Client: How does an antibody grip a mostly helical surface where aromatic and aliphatic side chains lie among charges and small polar groups? My target is coiled-coil-helix-coiled-coil-helix domain-containing protein 7, from Hexapoda.

The target sequence is: MFENSADLPKSTNKEERRLIVETASKQTSELNNPCLREQNLSYKCLSDNNYNKDKCIETFANYKACKEFWNKVQADRRMRGIRPSMPRPNERETIKAEYMAKFHSR

The starting Fv is: VH: EVQLVQSGAEVKKPGSSVKVSCKASGGTFIKSIISWVRQAPGQGLEWMGGINLMLFEINYAQKFQGRVTITADESTSTAYMELSSLRSEDTAVYYCARSPAESFVRVIDSWGQGTLVTVSS VL: NFMLTQPHSVSESPGKTVTISCTRSSGDIEGEVVYWYQQRPGSAPTTVIYRVTGRASGVPDRFSGSIDSSSNSASLTISGLKTEDEADYYCQSADYFNEIYVFGGGTKLTVL

In silico complex, binder last:
């Protein structure tokens, strides 16, 4: 759910403004990114390994697989005219189960 | 703050390729998303693609898929955009632009100065 | 795949207030956060609004943003118009899942 601009604190401090915007953007990202956990695991792997990407190949692959699954879900729902095409967070476990069964060979 | 300095203007013939560089300083390059945005004369801003340097994920606008290649060299903190099979309608100013990768903010917080690419016969 | 639609131009007198709209065309109402950029002739764009209410460093508080979820649109409002506000203004949003950016078509603001 978006917050209206009237609901956000106003600030003239650059760091404080950045934090306010980052917090609001996190809420938007959760609504639109069913792979947020997998993305954050990849960021954590990078942080834990001094940004050595070669040590994070598995978390990157996991994130990519998550994106591929939900891209297929979104495409099918778009073709069927279902809105929103990206399922809301509270629907995702049920819809994931449905599409895992539908895709069968996964 | 991250500062972005681009390579100089280029004049190209149709059918050739151009590669524009974007060197970052004053911040952490690998924690960036570097986008490429062009603007034809008298026209609006057009996103071409971008690279998430933390996740090493590259995404292109559908219009440019197959003609644009975005790369980066972490050792020199430089991103590159190469556009092939140039046509006269590719005449534009090409900007690189930075967003923070590790936050959920996708605002562009730094713009390069722009690189004019002229494609003429 | 969505588009951001802006009016081609707006004009208003110095000291008055102008509003520039940015409407998302796609059916997904979970639209991205909308950002605003100012571009003067011959210059690179500069960031004006980080999100609905976050102003970039050095941007006067007479610049403000708002969002209307029911119309799937955002607005940039400039009060106390000055001649130096004359510029092109772009809205931008991102699809976080697909990591793509979308710009509006741009609005030329004339201060008469």
């Amino acid at each position: 759910m978006f917050e209206n601009s009237a609901d956000l604190p106003k600030s003239t401090n650059k760091e404080e403004r950045r934090l306010i915007v980052e917090t609001a953007s996190k809420q938007t990202s959760e609504l639109n990114n069913p792979c947020l956990r997998e993305q954050n695991l990849s960021y954590k792997c990078l942080s834990d390994n001094n940004y050595n990407k070669d040590k994070c190949i598995e978390t990157f692959a996991n994130y990519k697989a998550c994106k591929e699954f939900w891209n297929k879900v979104q495409a099918d729902r778009r073709m069927r005219g279902i809105r929103p095409s990206m399922p809301r967070p509270n629907e995702r476990e049920t819809i994931k189960a449905e599409y895992m069964a539908k895709f069968h060979s996964r | 703050e991250v500062q972005l300095v681009q390579s100089g203007a280029e004049v190209k013939k149709p059918g050739s390729s151009v590669k524009v560089s974007c060197k970052a300083s004053g911040g952490t390059f690998i924690k960036s998303i570097i986008s490429w945005v062009r603007q034809a004369p008298g026209q609006g801003l057009e996103w071409m693609g971008g690279i998430n340097l933390m996740l090493f994920e590259i995404n292109y606008a559908q219009k440019f898929q197959g003609r644009v290649t975005i790369t980066a060299d972490e050792s020199t903190s430089t991103a590159y955009m190469e556009l092939s099979s140039l046509r006269s309608e590719d005449t534009a100013v090409y900007y690189c632009a930075r967003s923070p990768a590790e936050s959920f903010v996708r605002v562009i917080d730094s713009w390069g100065q722009g690189t004019l690419v002229t494609v003429s016969s | 795949n969505f588009m951001l639609t802006q009016p081609h131009s707006v004009s208003e007198s110095p000291g008055k207030t102008v509003t520039i709209s940015c409407t998302r065309s796609s059916g997904d109402i979970e639209g991205e956060v909308v950002y605003w950029y100012q571009q003067r002739p011959g210059s690179a764009p500069t960031t004006v609004i980080y999100r609905v209410t976050g102003r970039a460093s050095g941007v006067p508080d007479r610049f403000s943003g708002s969002i209307d979820s029911s119309s799937n649109s955002a607005s940039l409002t400039i009060s106390g118009l000055k001649t130096e506000d004359e510029a092109d203004y772009y809205c931008q949003s991102a699809d976080y899942f697909n990591e793509i950016y979308v710009f509006g078509g741009g609005t030329k603001l004339t201060v008469l």

Consultant: It has to cover the greasy patches while finding partners for the polar groups it takes out of water. All structures and binding effects here are a prediction model's presumably reasonable guesses, not measurements. Numbering is sequential along each chain. Binder residues are marked VH or VL, and unmarked ones are the target's.

Client: In the first round, does VH F56D weaken binding?

Consultant: No, it is predicted to strengthen it. In CDR-H2, VH Phe56 rests against the target's Lys53 but offers no opposite charge. Aspartate keeps the contact and adds a salt bridge, which probably explains the gain. VH Lys31 and VH Asn52 also pick up hydrogen bonds to Tyr51 and Tyr43, respectively. This becomes the working design.

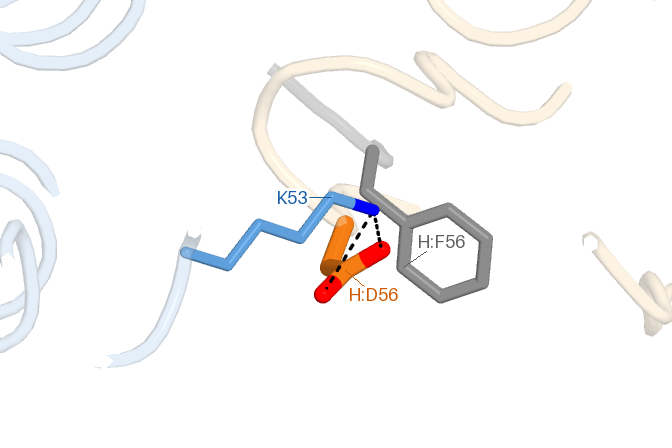
VH F56D beside target Lys53, with the old side chain gray, the new one orange and the target blue. Here and below, any dashes link polar atoms that lie close in one sampled model; the text goes by what most predictions agree on, which may be fewer bonds.

Client: Is VL G54Q bad news for binding?

Consultant: Neither good nor bad, by the prediction. The CDR-L2 glycine only grazes Val21, whereas glutamine lies against both Val21 and Arg17. Ordering a flexible side chain may cost about what that contact earns. The working design stays as it is.

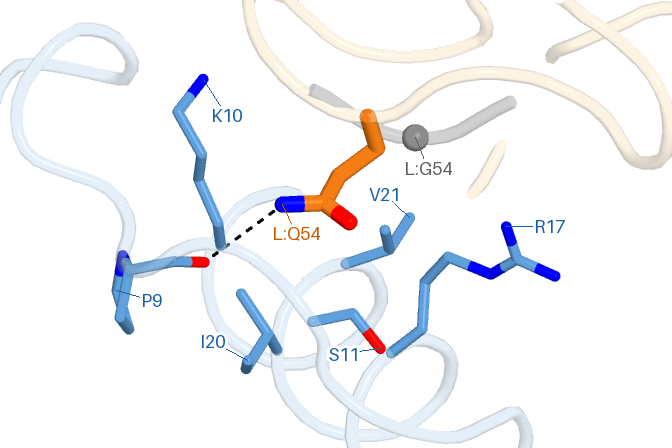
VL G54Q with target Arg17, Ile20 and Val21.

Client: Does VL V33Y reduce binding to the target?

Consultant: No, predicted binding holds. The CDR-L1 valine fits against Ser25 and Thr28, while the bulkier tyrosine just brushes Ser25 in a shifted pose. The backbone of VL Gly31 trades its hydrogen bond to Thr28 for one to Asn32, among other gains and losses that seem to cancel. Valine stays.

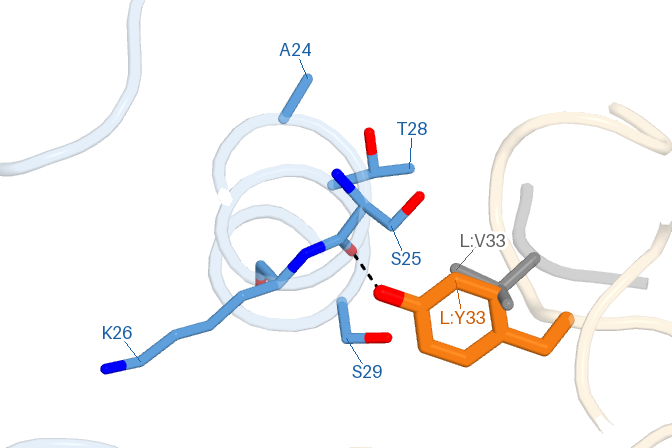
VL V33Y with target Ser25, Thr28 and Ser29.

Client: True or false: VH A101L + VL R55D + VL F97L would outperform the working design.

Consultant: False, the two are predicted to tie. In CDR-L3, VL Phe97 sits among Asn33, Pro34, Lys67, Trp70, Asn71 and Met86. Leucine, also hydrophobic, keeps Pro34, Lys67 and Trp70 and adds Cys35. VL R55D removes a positive CDR-L2 charge near Arg17 without forming a lasting contact, and VH A101L gives up a CDR-H3 backbone hydrogen bond to Tyr43. These effects may offset each other, and none of the changes is kept.

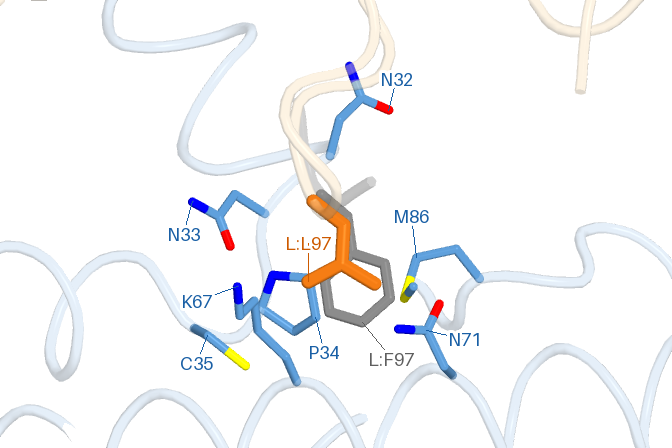
VL F97L with target Pro34, Cys35, Lys67 and Met86.

Client: Does VL F97M improve complementarity at the interface?

Consultant: No, modelled binding is essentially unchanged. Methionine keeps the ring's partners except Asn71, although the pose shifts and VH Phe104 leaves Leu36. A flexible hydrophobic side chain can apparently stand in for the ring, but with nothing gained, phenylalanine remains.

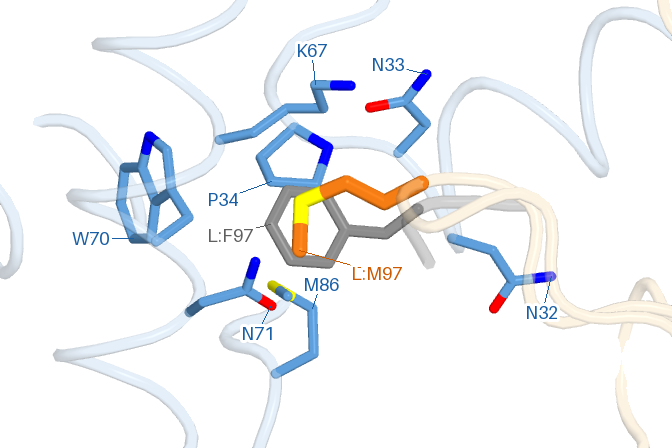
VL F97M with target Pro34, Lys67, Trp70 and Met86.

Client: Does VH L53S + VH M54I + VH A101Q show enhanced affinity over the working design?

Consultant: No, predicted affinity is comparable. In CDR-H2, VH Ser53 loses the leucine's backbone hydrogen bond to the target's Lys53, and VH Ile54 keeps Leu46 but exchanges Tyr43 and Tyr51 for Lys53. VH Gln101 leans on Tyr43 in place of a backbone bond. The pose moves, and new hydrogen bonds to Ser29, Gln39 and Tyr63 may compensate. The set is not carried forward.

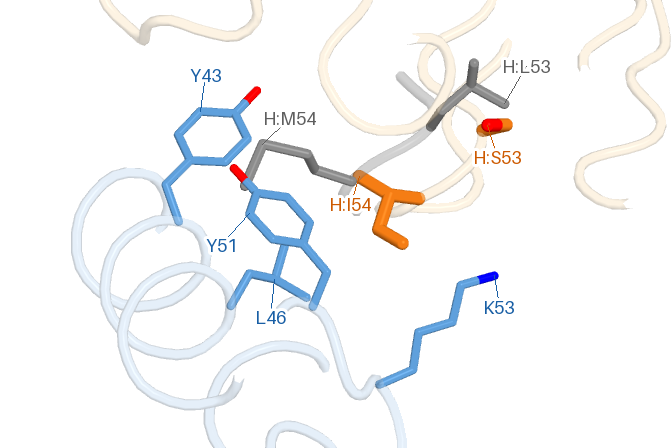
VH L53S + VH M54I with target Tyr43, Leu46, Tyr51 and Lys53.

Client: Does VL F97E weaken binding?

Consultant: Yes, it is predicted to. Of the phenylalanine's partners, glutamate retains only Asn33. A carboxylate is costly to take out of water and probably suits the surface around Pro34, Trp70 and Met86 poorly, even with Lys67 nearby. The change is dropped.

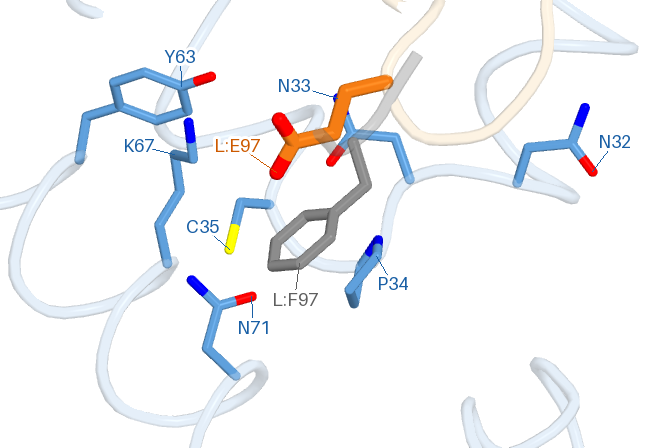
VL F97E with target Asn33, Pro34, Lys67 and Asn71.

Client: Is VH F104Y + VL G31L + VL V33E bad news for binding?

Consultant: No, the prediction is good news. In CDR-H3, VH Tyr104 keeps the phenylalanine's contacts with Ser25, Lys26, Ser29 and Leu36 and adds a hydrogen bond to Asn40. In CDR-L1, VL Leu31 meets the target's own Leu31, and its backbone bonds to Asn32 where glycine's bonded to Thr28. VL Glu33 still lies against Ser25 and Thr28 and now hydrogen-bonds to the latter.

Each new residue combines close contact with a hydrogen bond, which plausibly suits this partly polar stretch and outweighs bonds lost to Tyr51 and Gln39. No single change can take the credit, and all three enter the working design.

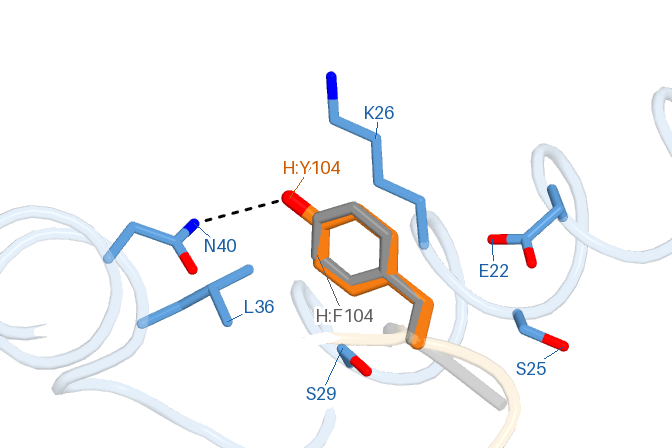
VH F104Y with target Ser25, Lys26, Ser29, Leu36 and Asn40.

Client: On this new background, does VL G54Q reduce binding?

Consultant: No, computed binding holds. A glancing contact with Val21 gives way to an equally faint one with Arg17. The position seems too peripheral to matter much, so glycine stays.

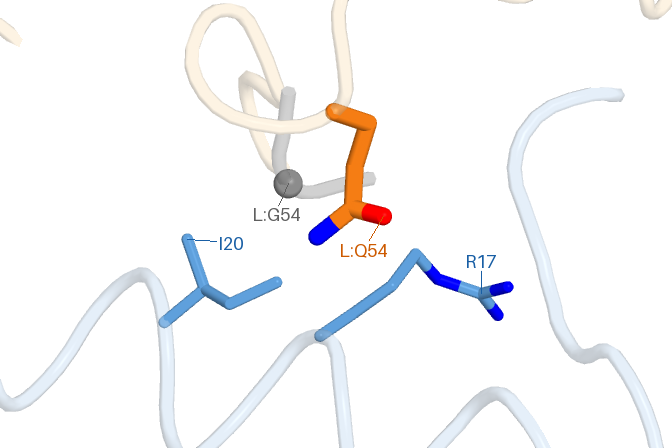
VL G54Q with target Arg17 and Ile20, the old binder overlaid on the new pose.

Client: True or false: VH L55M + VH A101G + VH S103T would outperform the working design.

Consultant: False, it is expected to underperform. VH Met55 keeps the CDR-H2 leucine's contacts with Tyr43, Phe60 and Tyr63 and adds Ser42, and VH Gly101 preserves the backbone bond to Tyr43. However, VH Thr103 loses the serine's hydrogen bond to Glu22, and the bonds from VH Lys31 to Tyr51 and VH Asn52 to Tyr43 go too. Those losses, perhaps with a looser CDR-H3, could explain the result, but the changes cannot be judged separately. All are dropped.

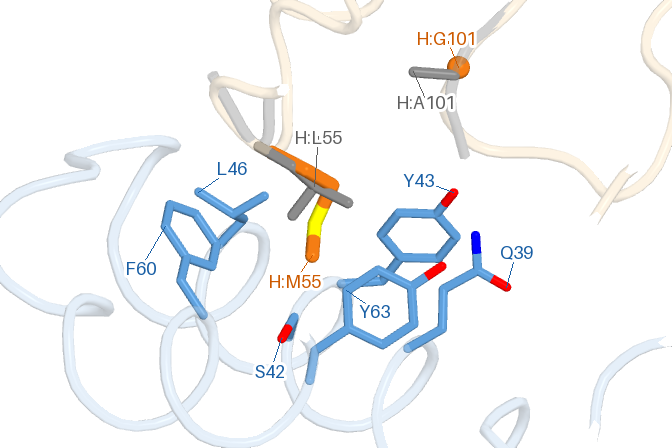
VH L55M + VH A101G with target Ser42, Tyr43, Phe60 and Tyr63.

Client: Does VH D56Y + VH Y104S + VL F97Y improve complementarity?

Consultant: No, predicted binding worsens. VH Tyr56 gives up the salt bridge to Lys53, and VH Ser104 replaces all the ring's contacts with a backbone bond to Ser29. VL Tyr97 gains hydrogen bonds to Lys67 and Asn71 but leaves Cys35 and Trp70. The new bonds apparently cannot repay the lost packing and charge pairing, so the working design stands.

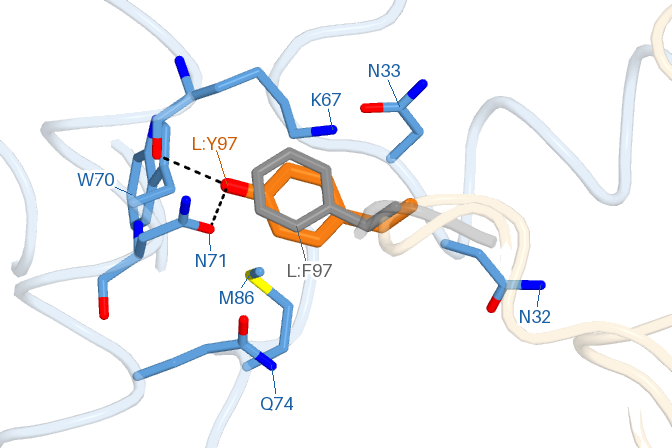
VL F97Y with target Lys67, Trp70, Asn71 and Met86.

Client: Does VL R51D show enhanced affinity?

Consultant: No, modelled affinity is diminished. The CDR-L2 arginine stretches along Val21 and Ala24 and hydrogen-bonds to Ser25 and Thr28. Aspartate holds no stable contact, probably because it is short and its carboxylate cannot donate hydrogen bonds. The pose also shifts, and VH Tyr104 loses its bond to Asn40. Arginine stays.

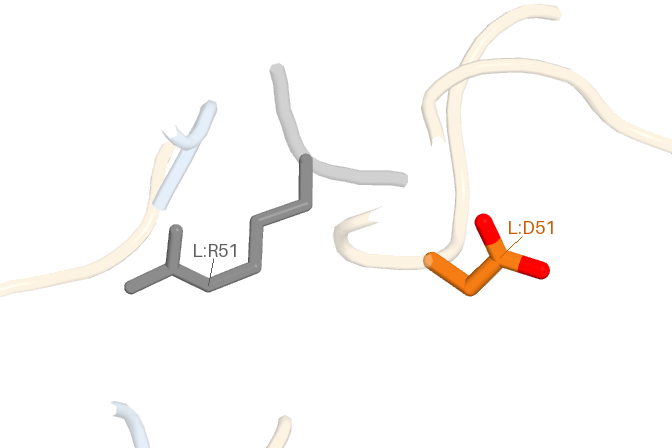
VL R51D, the old binder overlaid on the new pose, with no target residue near enough to draw.

Client: Does VH Y104D weaken binding?

Consultant: Yes, in the prediction it does. Aspartate keeps only Ser29, losing Ser25, Lys26, Leu36 and the bond to Asn40. Because the change comes alone, it shows that this position matters, probably because a large ring spans a surface that a short acid cannot. Tyrosine is retained.

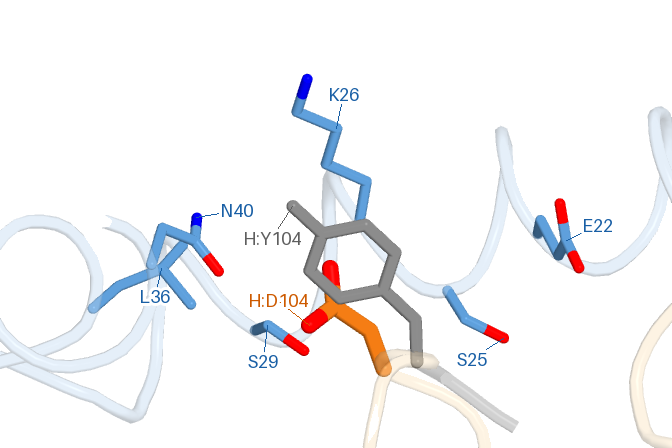
VH Y104D with target Ser25, Ser29, Leu36 and Asn40.

Client: Is VH D56T + VH Y104S + VL T53S bad news for binding?

Consultant: Yes, it is predicted to be bad news. VH Thr56 offers Lys53 a hydrogen bond in place of the salt bridge, and VH Ser104 scarcely reaches Ser25 and Ser29. In CDR-L2, VL Ser53 loses a marginal contact with Arg17. The VH changes look the likelier causes, though this round does not isolate them. None is kept.

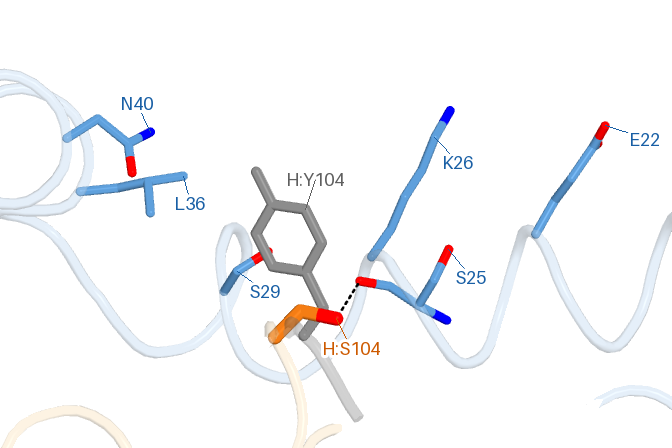
VH Y104S with target Ser25, Ser29, Leu36 and Asn40.

Client: Does VL F97E reduce binding in the current working design?

Consultant: Yes, it reduces predicted binding here too. Glutamate rests only on Met86, abandoning Asn33, Pro34, Cys35, Lys67 and Trp70. A new salt bridge from VL Glu99 to Lys67 does not rescue it, which again suggests that this patch needs hydrophobic cover. Phenylalanine stays.

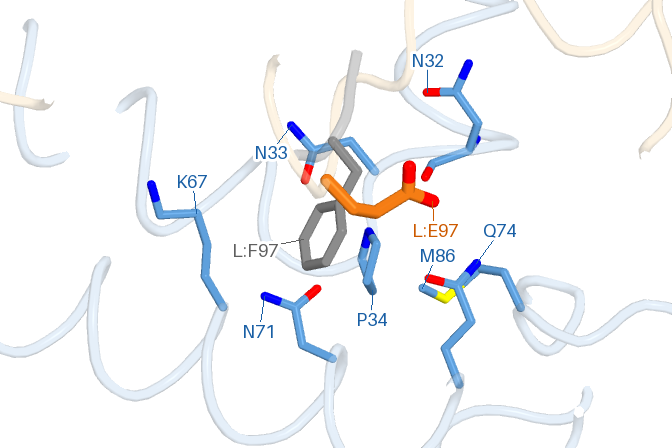
VL F97E with target Asn33, Pro34, Lys67 and Met86.

Client: True or false: VL G54Q + VL Y96G + VL E99M would outperform the working design.

Consultant: False, the prediction is a tie. VL Gln54 settles against Val21, which glycine only skims. In CDR-L3, VL Tyr96 has no firm contact to lose, and VL Glu99 merely grazes Gln39. Their replacements hardly engage the target either, which may be why such drastic changes are tolerated. The working design is unchanged.

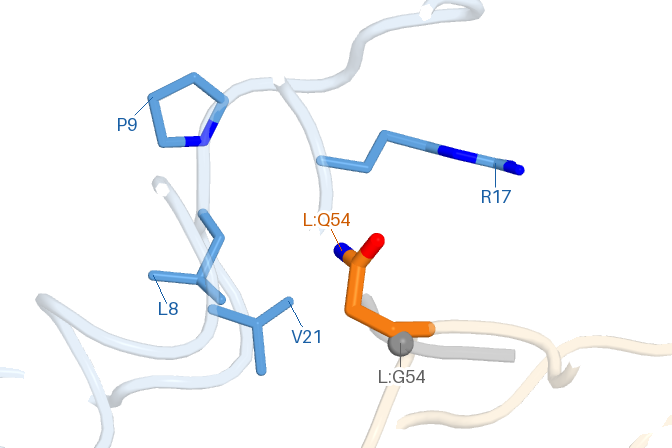
VL G54Q with target Arg17 and Val21.

Client: Does VH E102W improve complementarity?

Consultant: No, computed binding is about the same. The CDR-H3 glutamate lies against Tyr43, while tryptophan, for all its size, makes only faint contact there. The hydrogen bonds from VH Lys31 to Tyr51 and VL Arg51 to Ser25 also go, so the contacts do not readily explain the tie. Glutamate remains.

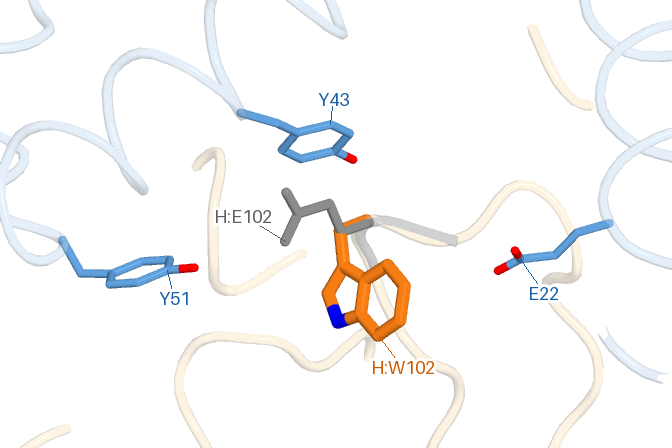
VH E102W with target Glu22, Tyr43 and Tyr51.

Client: Which design ranks highest overall?

Consultant: The one carrying VH F56D + VH F104Y + VL G31L + VL V33E. It is predicted to bind far better than the start, and its interface is modelled with confidence.

Its sequence is: VH: EVQLVQSGAEVKKPGSSVKVSCKASGGTFIKSIISWVRQAPGQGLEWMGGINLMLDEINYAQKFQGRVTITADESTSTAYMELSSLRSEDTAVYYCARSPAESYVRVIDSWGQGTLVTVSS VL: NFMLTQPHSVSESPGKTVTISCTRSSGDIELEEVYWYQQRPGSAPTTVIYRVTGRASGVPDRFSGSIDSSSNSASLTISGLKTEDEADYYCQSADYFNEIYVFGGGTKLTVL

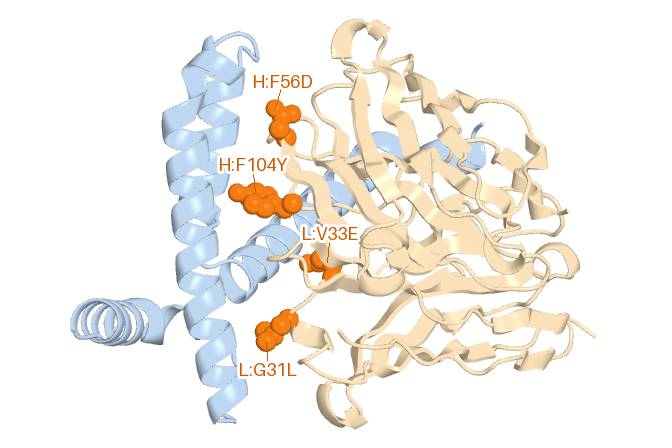
The final complex, with the target pale blue, the binder pale orange and the side chains that differ from the start as orange spheres.

Client: What does this target want from a binder?

Consultant: The predictions favor an acid at VH 56 to pair with Lys53, an aromatic ring at VH 104 against Ser25, Lys26, Ser29 and Leu36, and a long hydrogen-bond donor, arginine, at VL 51. At VL 97 they favor a hydrophobic side chain against Pro34 and Trp70: phenylalanine or methionine, and possibly leucine. Tyrosine at VH 104, leucine at VL 31 and glutamate at VL 33 are favored as a group. VH Met54 and VH Leu55 cover the aromatic patch around Tyr43, though no round tests either alone.

The predictions argue against glutamate at VL 97, aspartate at VL 51 and small polar residues at VH 104. Extra bulk at VL 54 or VH 102, or tyrosine at VL 33, brings no expected gain. The favored changes preserve existing packing while giving a nearby polar or charged group a partner.